# Shaping a minibinder against YhbS

The target is YhbS, a predicted N-acetyltransferase from Paenibacillaceae: MSTIQIGRITQEDLIHLKQIYEELIEEPTDLASLEKQFKELDRDPHYYLLGAKDGDELAGTVMGVICRDLIADGRPFMVIENVIVSQHHHRKGVGQLLMNELERIAVEHHCGYMILVSSGHRTAAHRFYENLGYTEDVRGFRKPLL

The starting design is a 70-residue helical minibinder: GREVFESFEDFRDAFLAFLFDVFFSERIDDDDVDEFFDALENAGSDDEAEALILDFLERQGLLEEFFESQ

Backbone model:
């Protein structure tokens, strides 16, 4: 069976999540620290840390955060971070499935929009997000604090 | 190959989902992807777009992998 299953990351997935992060960052991720941070994140109903499973393998992950808002009619919005597809996956459209599930969740929670920040110099990444409907062009500013 | 899809739209959608994974797993050069999307935006027909997609897959060495994943 090669059907991809999309769902929330659980405690049992954390060893696989560590491995995916290490594919991207090229730095070790301490499992104990990851477990501690996950416990806090999992208690927060605004966080949707999703995984794509291909059998026993974790093929990708994404994180959505639903933020409350007071302006206008008070519709919430979703912030998306950490879009990652494993280099070892079977090319089953994992990234798009993850993004689609976040959209379904955002619609279910009556979000007015979904927002992500992509580096301005990564123009190729912008093409993929635009193809998924991220077409409002706004200027973002990030201030490093370390 | 391409004939396994019922329409150009189905072919294009499958290709874009595949390319998303290739890109976000850091397996492909950003400049190559930018050049490809620029060309695709200027295609004047579905046939022209299909040819661009197939040519891109071949030049990136992804042609077999794409069709096998379908």
């Amino acid at each position: 069976m090669s059907t991809i299953q999309i769902g929330r990351i659980t405690q049992e997935d954390l060893i696989h999540l560590k491995q995916i992060y290490e594919e991207l960052i090229e730095e070790p991720t301490d499992l104990a620290s990851l477990e501690k941070q996950f416990k806090e994140l999992d208690r927060d109903p605004h966080y949707y840390l999703l995984g794509a499973k291909d059998g026993d393998e974790l093929a990708g992950t994404v994180m959505g955060v639903i933020c409350r808002d007071l302006i206008a009619d008070g519709r919430p919005f979703m912030v998306i971070e950490n879009v990652i597809v494993s280099q070892h996956h079977h090319r089953k459209g994992v990234g798009q499935l993850l993004m689609n599930e976040l959209e379904r969740i955002a619609v279910e929670h009556h979000c007015g929009y979904m927002i992500l920040v992509s580096s301005g110099h990564r123009t190729a990444a912008h093409r993929f997000y635009e193809n998924l409907g991220y077409t409002e062009d706004v200027r973002g500013f990030r201030k490093p604090l370390l | 190959g391409r004939e396994v899809f019922e329409s150009f739209e189905d072919f294009r959608d499958a290709f874009l989902a595949f390319l998303f994974d290739v890109f976000f797993s850091e397996r492909i050069d950003d400049d190559d992807v930018d050049e490809f999307f620029d060309a695709l935006e200027n295609a004047g027909s579905d046939d022209e777009a299909e040819a661009l997609i197939l040519d891109f897959l071949e030049r990136q060495g992804l042609l077999e992998e794409f069709f096998e994943s379908q």

On one side of the target site, a loop running from Val83 to Gly93 enters a helix at Val94 and Gly95. On the other, Arg122 leads into a helix bearing Thr123, Ala124, Arg127 and Phe128. Residues numbered above 70 belong to the target, and the rest to the binder unless stated otherwise.

Every structure and binding outcome here is a computer prediction, and none has been measured. Each variant is compared with the parent sequence, the best design so far.

## The Gly93 loop and the Arg127 helix

Binder Asp21 hydrogen-bonds to the target backbone at Gly93, Val94 and Gly95, while Asp30 forms a salt bridge with Arg122. Is predicted binding tighter or looser after D21E and D30H?

Result: Far looser. The variant has no reliable pose to inspect. Glutamate may be too long to meet that backbone, though losing the charge of Asp30 could also matter.

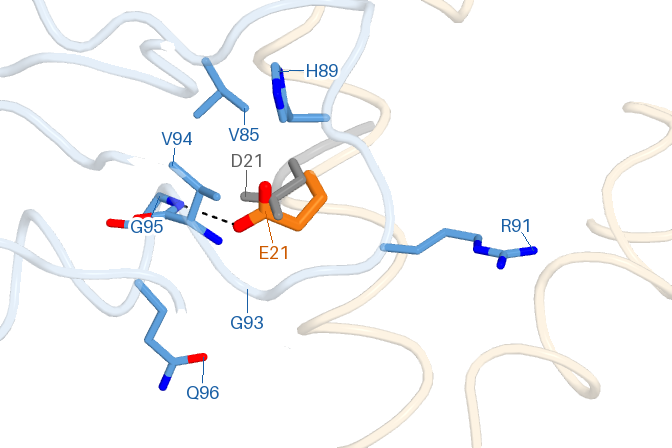
D21E, with the old side chain in gray, the new one in orange, and target residues including Gly93, Val94 and Gly95 in blue. In every panel, a dashed line is a polar contact in that particular model; a bond that most other predictions lack is treated as absent in the text.

Val22 only grazes Arg91, whereas Asp34 hydrogen-bonds to Thr123 and the Ala124 backbone and pairs with Arg127. Would V22A with D34S hurt the binder's modelled grip?

Result: No, binding is expected to hold steady, and the parent sequence stays. Ser34 keeps a bond to Thr123. The binder's salt bridges to Arg122 disappear, perhaps offset by new bonds from Asp21 and Asp30 to the target backbone.

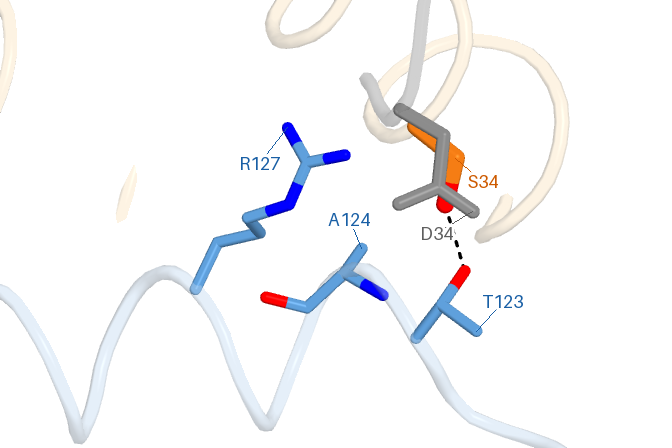
D34S beside target Thr123, Ala124 and Arg127.

Return to Asp21 on the Gly93 loop and Asp34 beside Thr123 and Arg127. Does D21E with D34I improve predicted binding?

Result: No, it makes it far worse, and no convincing complex forms. Both variants carrying Glu21 fare alike, which casts suspicion on its extra length, although isoleucine also removes a polar side chain.

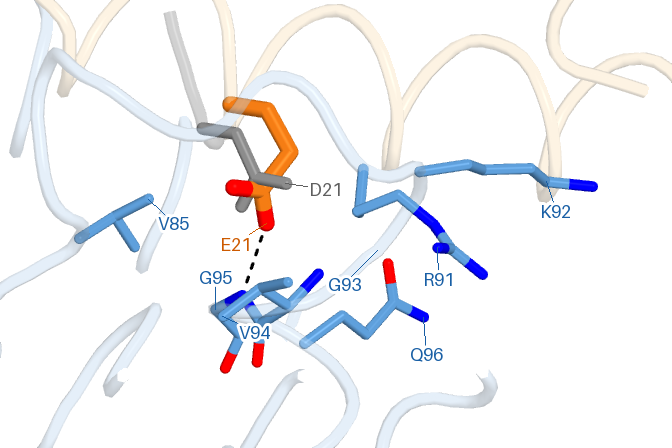
D21E near target Val85 and Arg91 through Gln96.

Phe20 lies against Val83, Met99, Phe128 and Leu132, and Phe23 against Arg122, Ala124, Ala125 and Phe128. Asp34 pairs with Arg127, and Ser69 touches Arg91. Should we expect tighter or looser binding after F20V, F23V, D34Q and S69R?

Result: Much looser, with no dependable pose predicted. Valines probably cannot fill the space the rings occupy, but the four mutations cannot be judged separately.

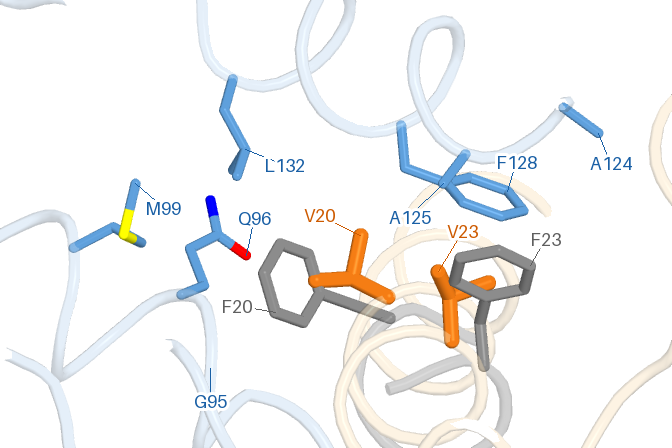
F20V and F23V facing target Met99, Ala125, Phe128 and Leu132.

Glu26 touches the target's Leu24 and pairs with Arg122, while Phe37 rests on Arg127 and Phe128. Would E26Q with F37Q hurt the binder's grip?

Result: Yes, it is predicted to weaken binding. Gln26 lacks the salt bridge, and Gln37 leaves Phe128 and bonds to the Ala124 backbone. That bond seems a poor trade for a charge pair and aromatic packing.

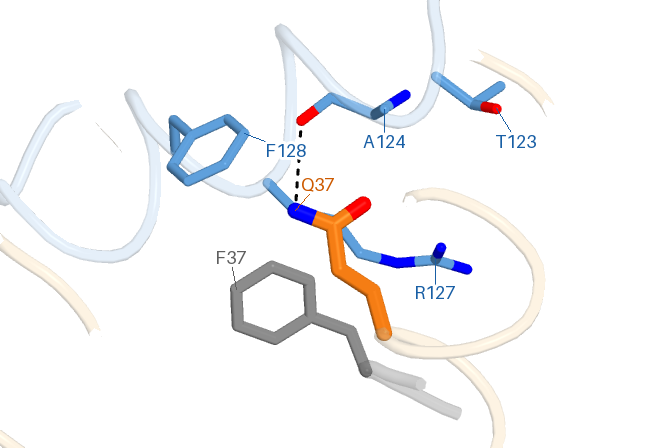
F37Q with target Ala124, Arg127 and Phe128.

Consider again Phe23, lying against Arg122 and Phe128, and Asp34, bonded to Thr123. Does F23Y with D34S improve computed binding?

Result: Yes, and this variant becomes the parent sequence. Tyr23 keeps the ring's packing and adds hydrogen bonds to Arg122 and the Ala125 backbone. Ser34 makes little contact, and Asp30 exchanges its salt bridge for bonds to the Thr123 and Ala124 backbone. Since D34S earlier appears in a neutral variant, the tyrosine hydroxyl is the likelier cause.

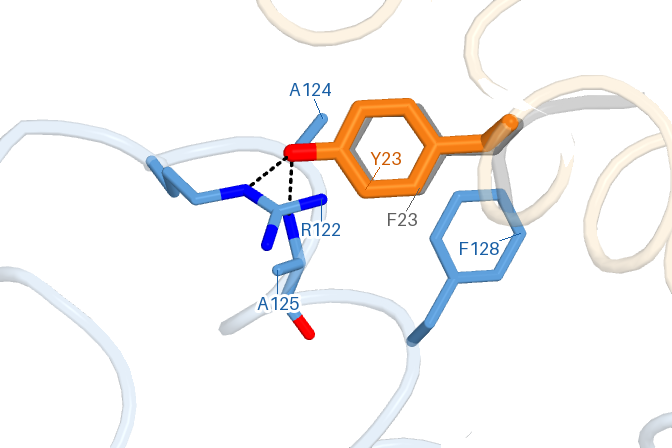
F23Y among target Arg122, Ala124, Ala125 and Phe128.

## The rim at Arg91 and Phe128

Binder Arg27 sits close to the target's Arg91, also positive. Glu41 pairs with Arg127, and Glu3 and Glu35 make no lasting contact. Is modelled binding tighter or looser after E3R, R27T, E35A and E41D?

Result: Tighter, and all four mutations carry forward. Thr27 touches Gln87 and hydrogen-bonds to Arg91, while Asp41 preserves the salt bridge. Relief of charge repulsion is plausible, but no mutation is tested alone.

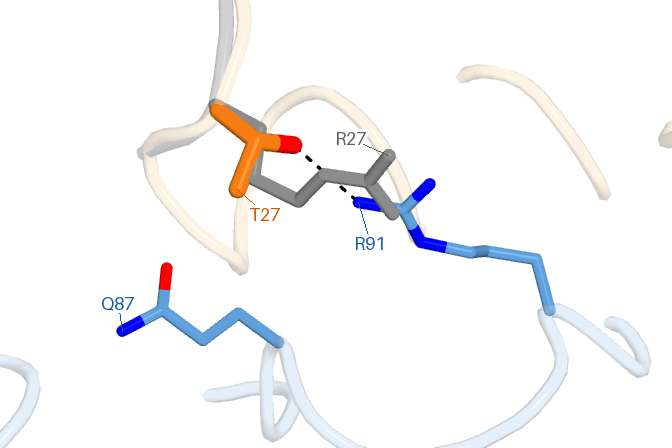
R27T next to target Gln87 and Arg91.

Thr27 now contacts Gln87 and Arg91, and Phe36 has no steady partner on the target. Would T27R with F36L hurt the predicted grip?

Result: No, it should stay about level, and the parent sequence is kept. Arg27 again approaches Arg91 but also bonds to the Gln87 backbone. The repulsion may be minor, or balanced by that bond or by Leu36.

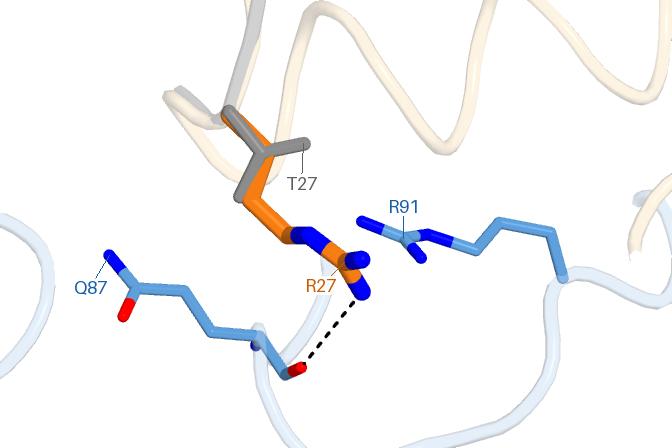
T27R next to target Gln87 and Arg91.

Leu19 leans on Phe128, while Phe36 remains outside the interface. Does L19A with F36L improve predicted binding?

Result: Yes, and both join the parent sequence. Ala19 still touches Phe128, and Leu36 makes no steady contact. Phe20 gains contact with Leu132, and Asp30 and Ser34 bond to Thr123, though Tyr23 loses its bond to Ala125. Smaller side chains may let the helices settle differently.

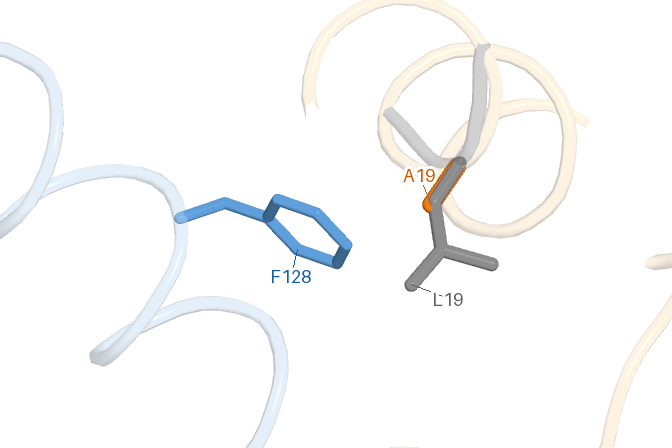
L19A against target Phe128.

Neither Val22 nor Asp55 touches the target consistently. Is computed binding tighter or looser after V22A and D55A?

Result: Looser. Ala22 merely brushes Arg91, Ala55 has no steady partner, and the contacts do not explain the decline. V22A appears earlier in a neutral variant, so D55A or the changed background may matter.

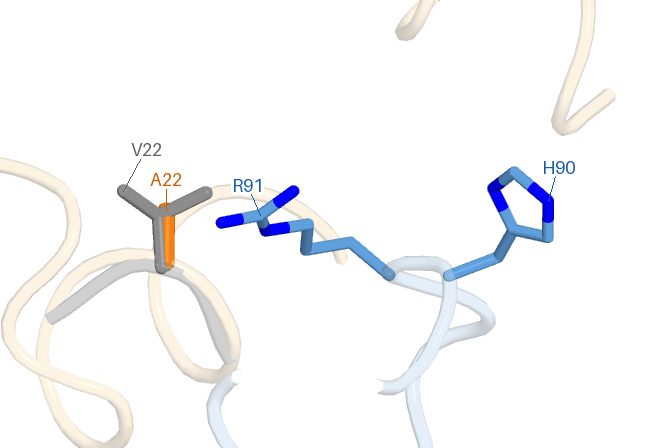
V22A near target His90 and Arg91.

## Around the Val85 backbone

Asp21 bonds to the backbone from Lys92 to Gly95. Phe24 nestles among Val83, Ala125, Phe128 and Tyr129, with its backbone bonded to that of Val85. Asp41 pairs with Arg127, and Glu65 skims His90 and Arg91. Would D21K, F24V, D41H and E65L together hurt the grip?

Result: Yes, predicted binding weakens greatly, leaving no trustworthy pose. Backbone NH groups at the start of a helix favor a negative partner, so lysine is a likely misfit, and valine probably underfills the Phe24 pocket.

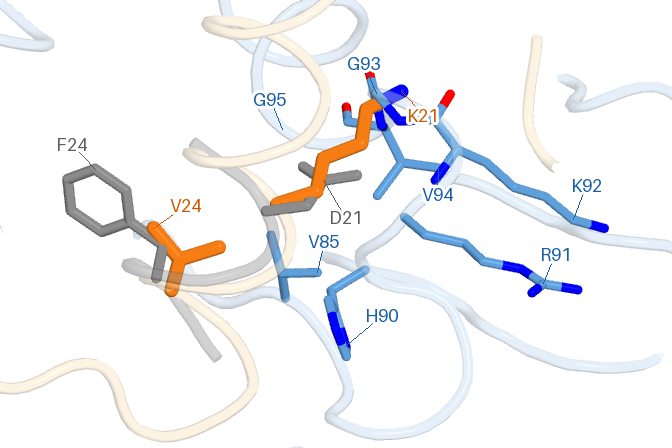
D21K and F24V laid onto the earlier design's pose, near target Val85 and His90 through Gly95.

Stay with Asp21 at the Gly93 loop and Phe24 beside Val85. Does D21H with F24W improve modelled binding?

Result: No, it makes it much worse, and the binder cannot be placed with confidence. Histidine lacks the negative charge and tryptophan may crowd the pocket. Either could be responsible.

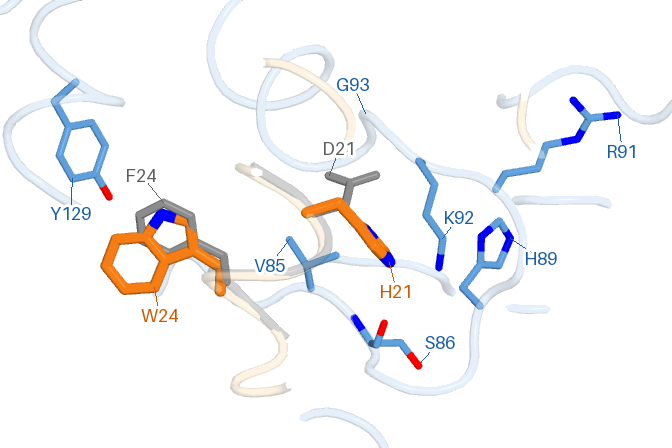
D21H and F24W with target Val85, Lys92, Gly93 and Tyr129.

Ser25 sits against Val85 and Gln87, and Phe37 against Arg127 and Phe128. Is predicted binding tighter or looser after S25E and F37Y?

Result: Far looser. Glu25 gains a salt bridge to Arg91 and Tyr37 keeps the ring's contacts, but Phe24 loses both Val83 and its backbone bond to Val85. The larger residue at 25 may displace its neighbor, at a cost the salt bridge cannot repay.

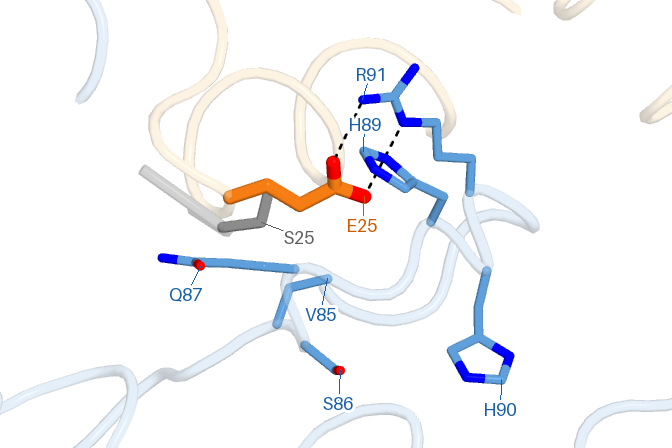
S25E beside target Val85, Gln87 and Arg91.

## The flanks at His90 and Ala124

Val22 has no regular target contact, and Thr27 rests on Gln87. Would V22A with T27R hurt the binder's hold?

Result: Yes, binding is expected to weaken, although each mutation has appeared in a neutral variant. Arg27 now lies against His90, which Ala22 just reaches. Phe24 again loses Val83 and the Val85 bond, which may account for the drop.

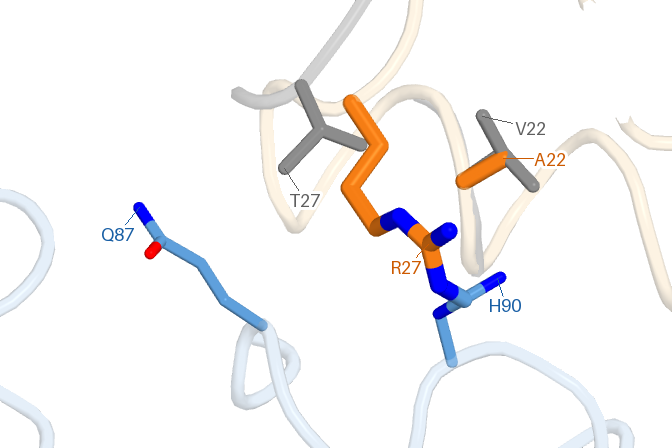
T27R and V22A near target Gln87 and His90.

Tyr23 bonds to Arg122, Asp30 bonds to Thr123 and Ala124, and Val33 and Phe37 both touch Phe128. Does combining Y23Q, D30N, V33R and F37W improve computed binding?

Result: No, it is far worse, and no credible pose emerges. The combination probably disrupts the nonpolar cover over Phe128 while adding positive charge near the target's arginines.

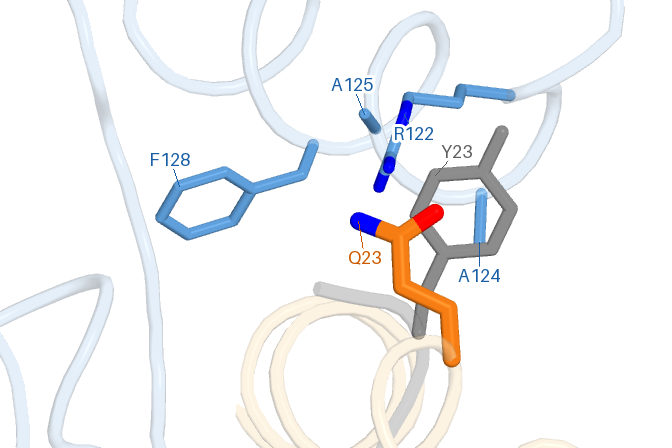
Y23Q among target Arg122, Ala124, Ala125 and Phe128.

Phe18 lies along Arg91, and Val22, a helical turn away, makes no steady contact. Is predicted binding tighter or looser after F18W and V22T?

Result: Much looser. Trp18 still meets Arg91 and Thr22 touches His90, yet Phe24 once more loses Val83 and the Val85 bond. Changes on this flank may shift the binder's first helix out of register with the loop.

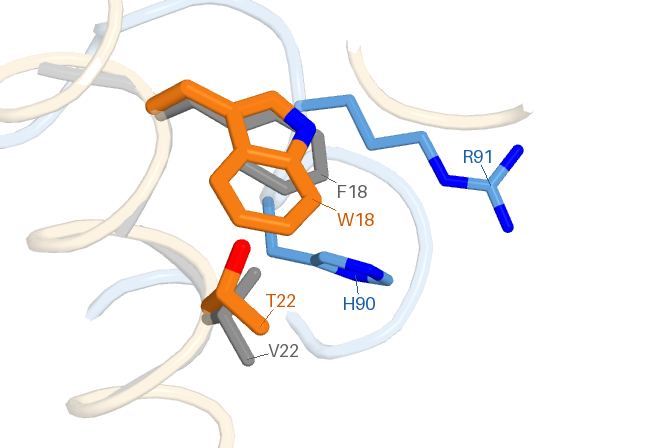
F18W and V22T beside target His90 and Arg91.

## The whole interface

The best design carries E3R, L19A, F23Y, R27T, D34S, E35A, F36L and E41D. Its interface is modelled with confidence, and it is predicted to bind far better than the starting design.

Its sequence is: GRRVFESFEDFRDAFLAFAFDVYFSETIDDDDVSALFDALDNAGSDDEAEALILDFLERQGLLEEFFESQ

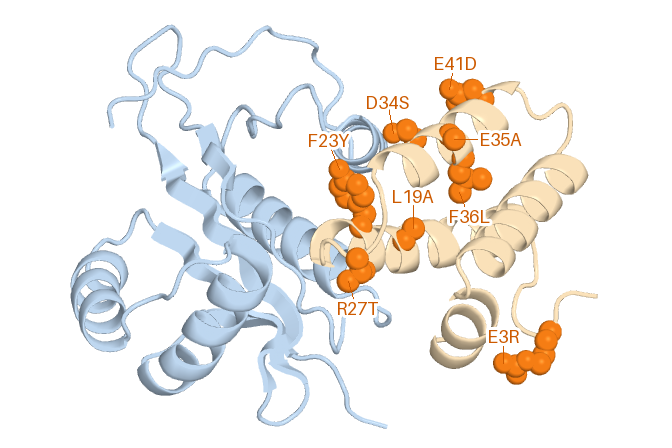
The final complex, with the target in pale blue, the binder in pale orange and side chains that differ from the start as orange spheres.

What does this target want from a binder? The predictions favor a short, negative aspartate at binder position 21, facing the target backbone from Lys92 to Gly95. Every variant replacing it fares far worse, though always with other mutations present. They also favor phenylalanines at 20, 24 and 37 around the target's Phe128, and a tyrosine at 23 that both packs there and hydrogen-bonds to Arg122.

Around that core, the favored design puts Asp30 and Ser34 by Thr123, acidic residues at 38 and 41 by Arg127, and small side chains at 19 and 25. Position 34 accepts aspartate or serine, while tolerance for arginine at 27 depends on context.

The predictions argue against shrinking the aromatic core or replacing its rings with glutamine. They also disfavor combinations of changes at 18, 22, 25 or 27 that cost Phe24 its backbone bond to Val85, even when new contacts appear elsewhere.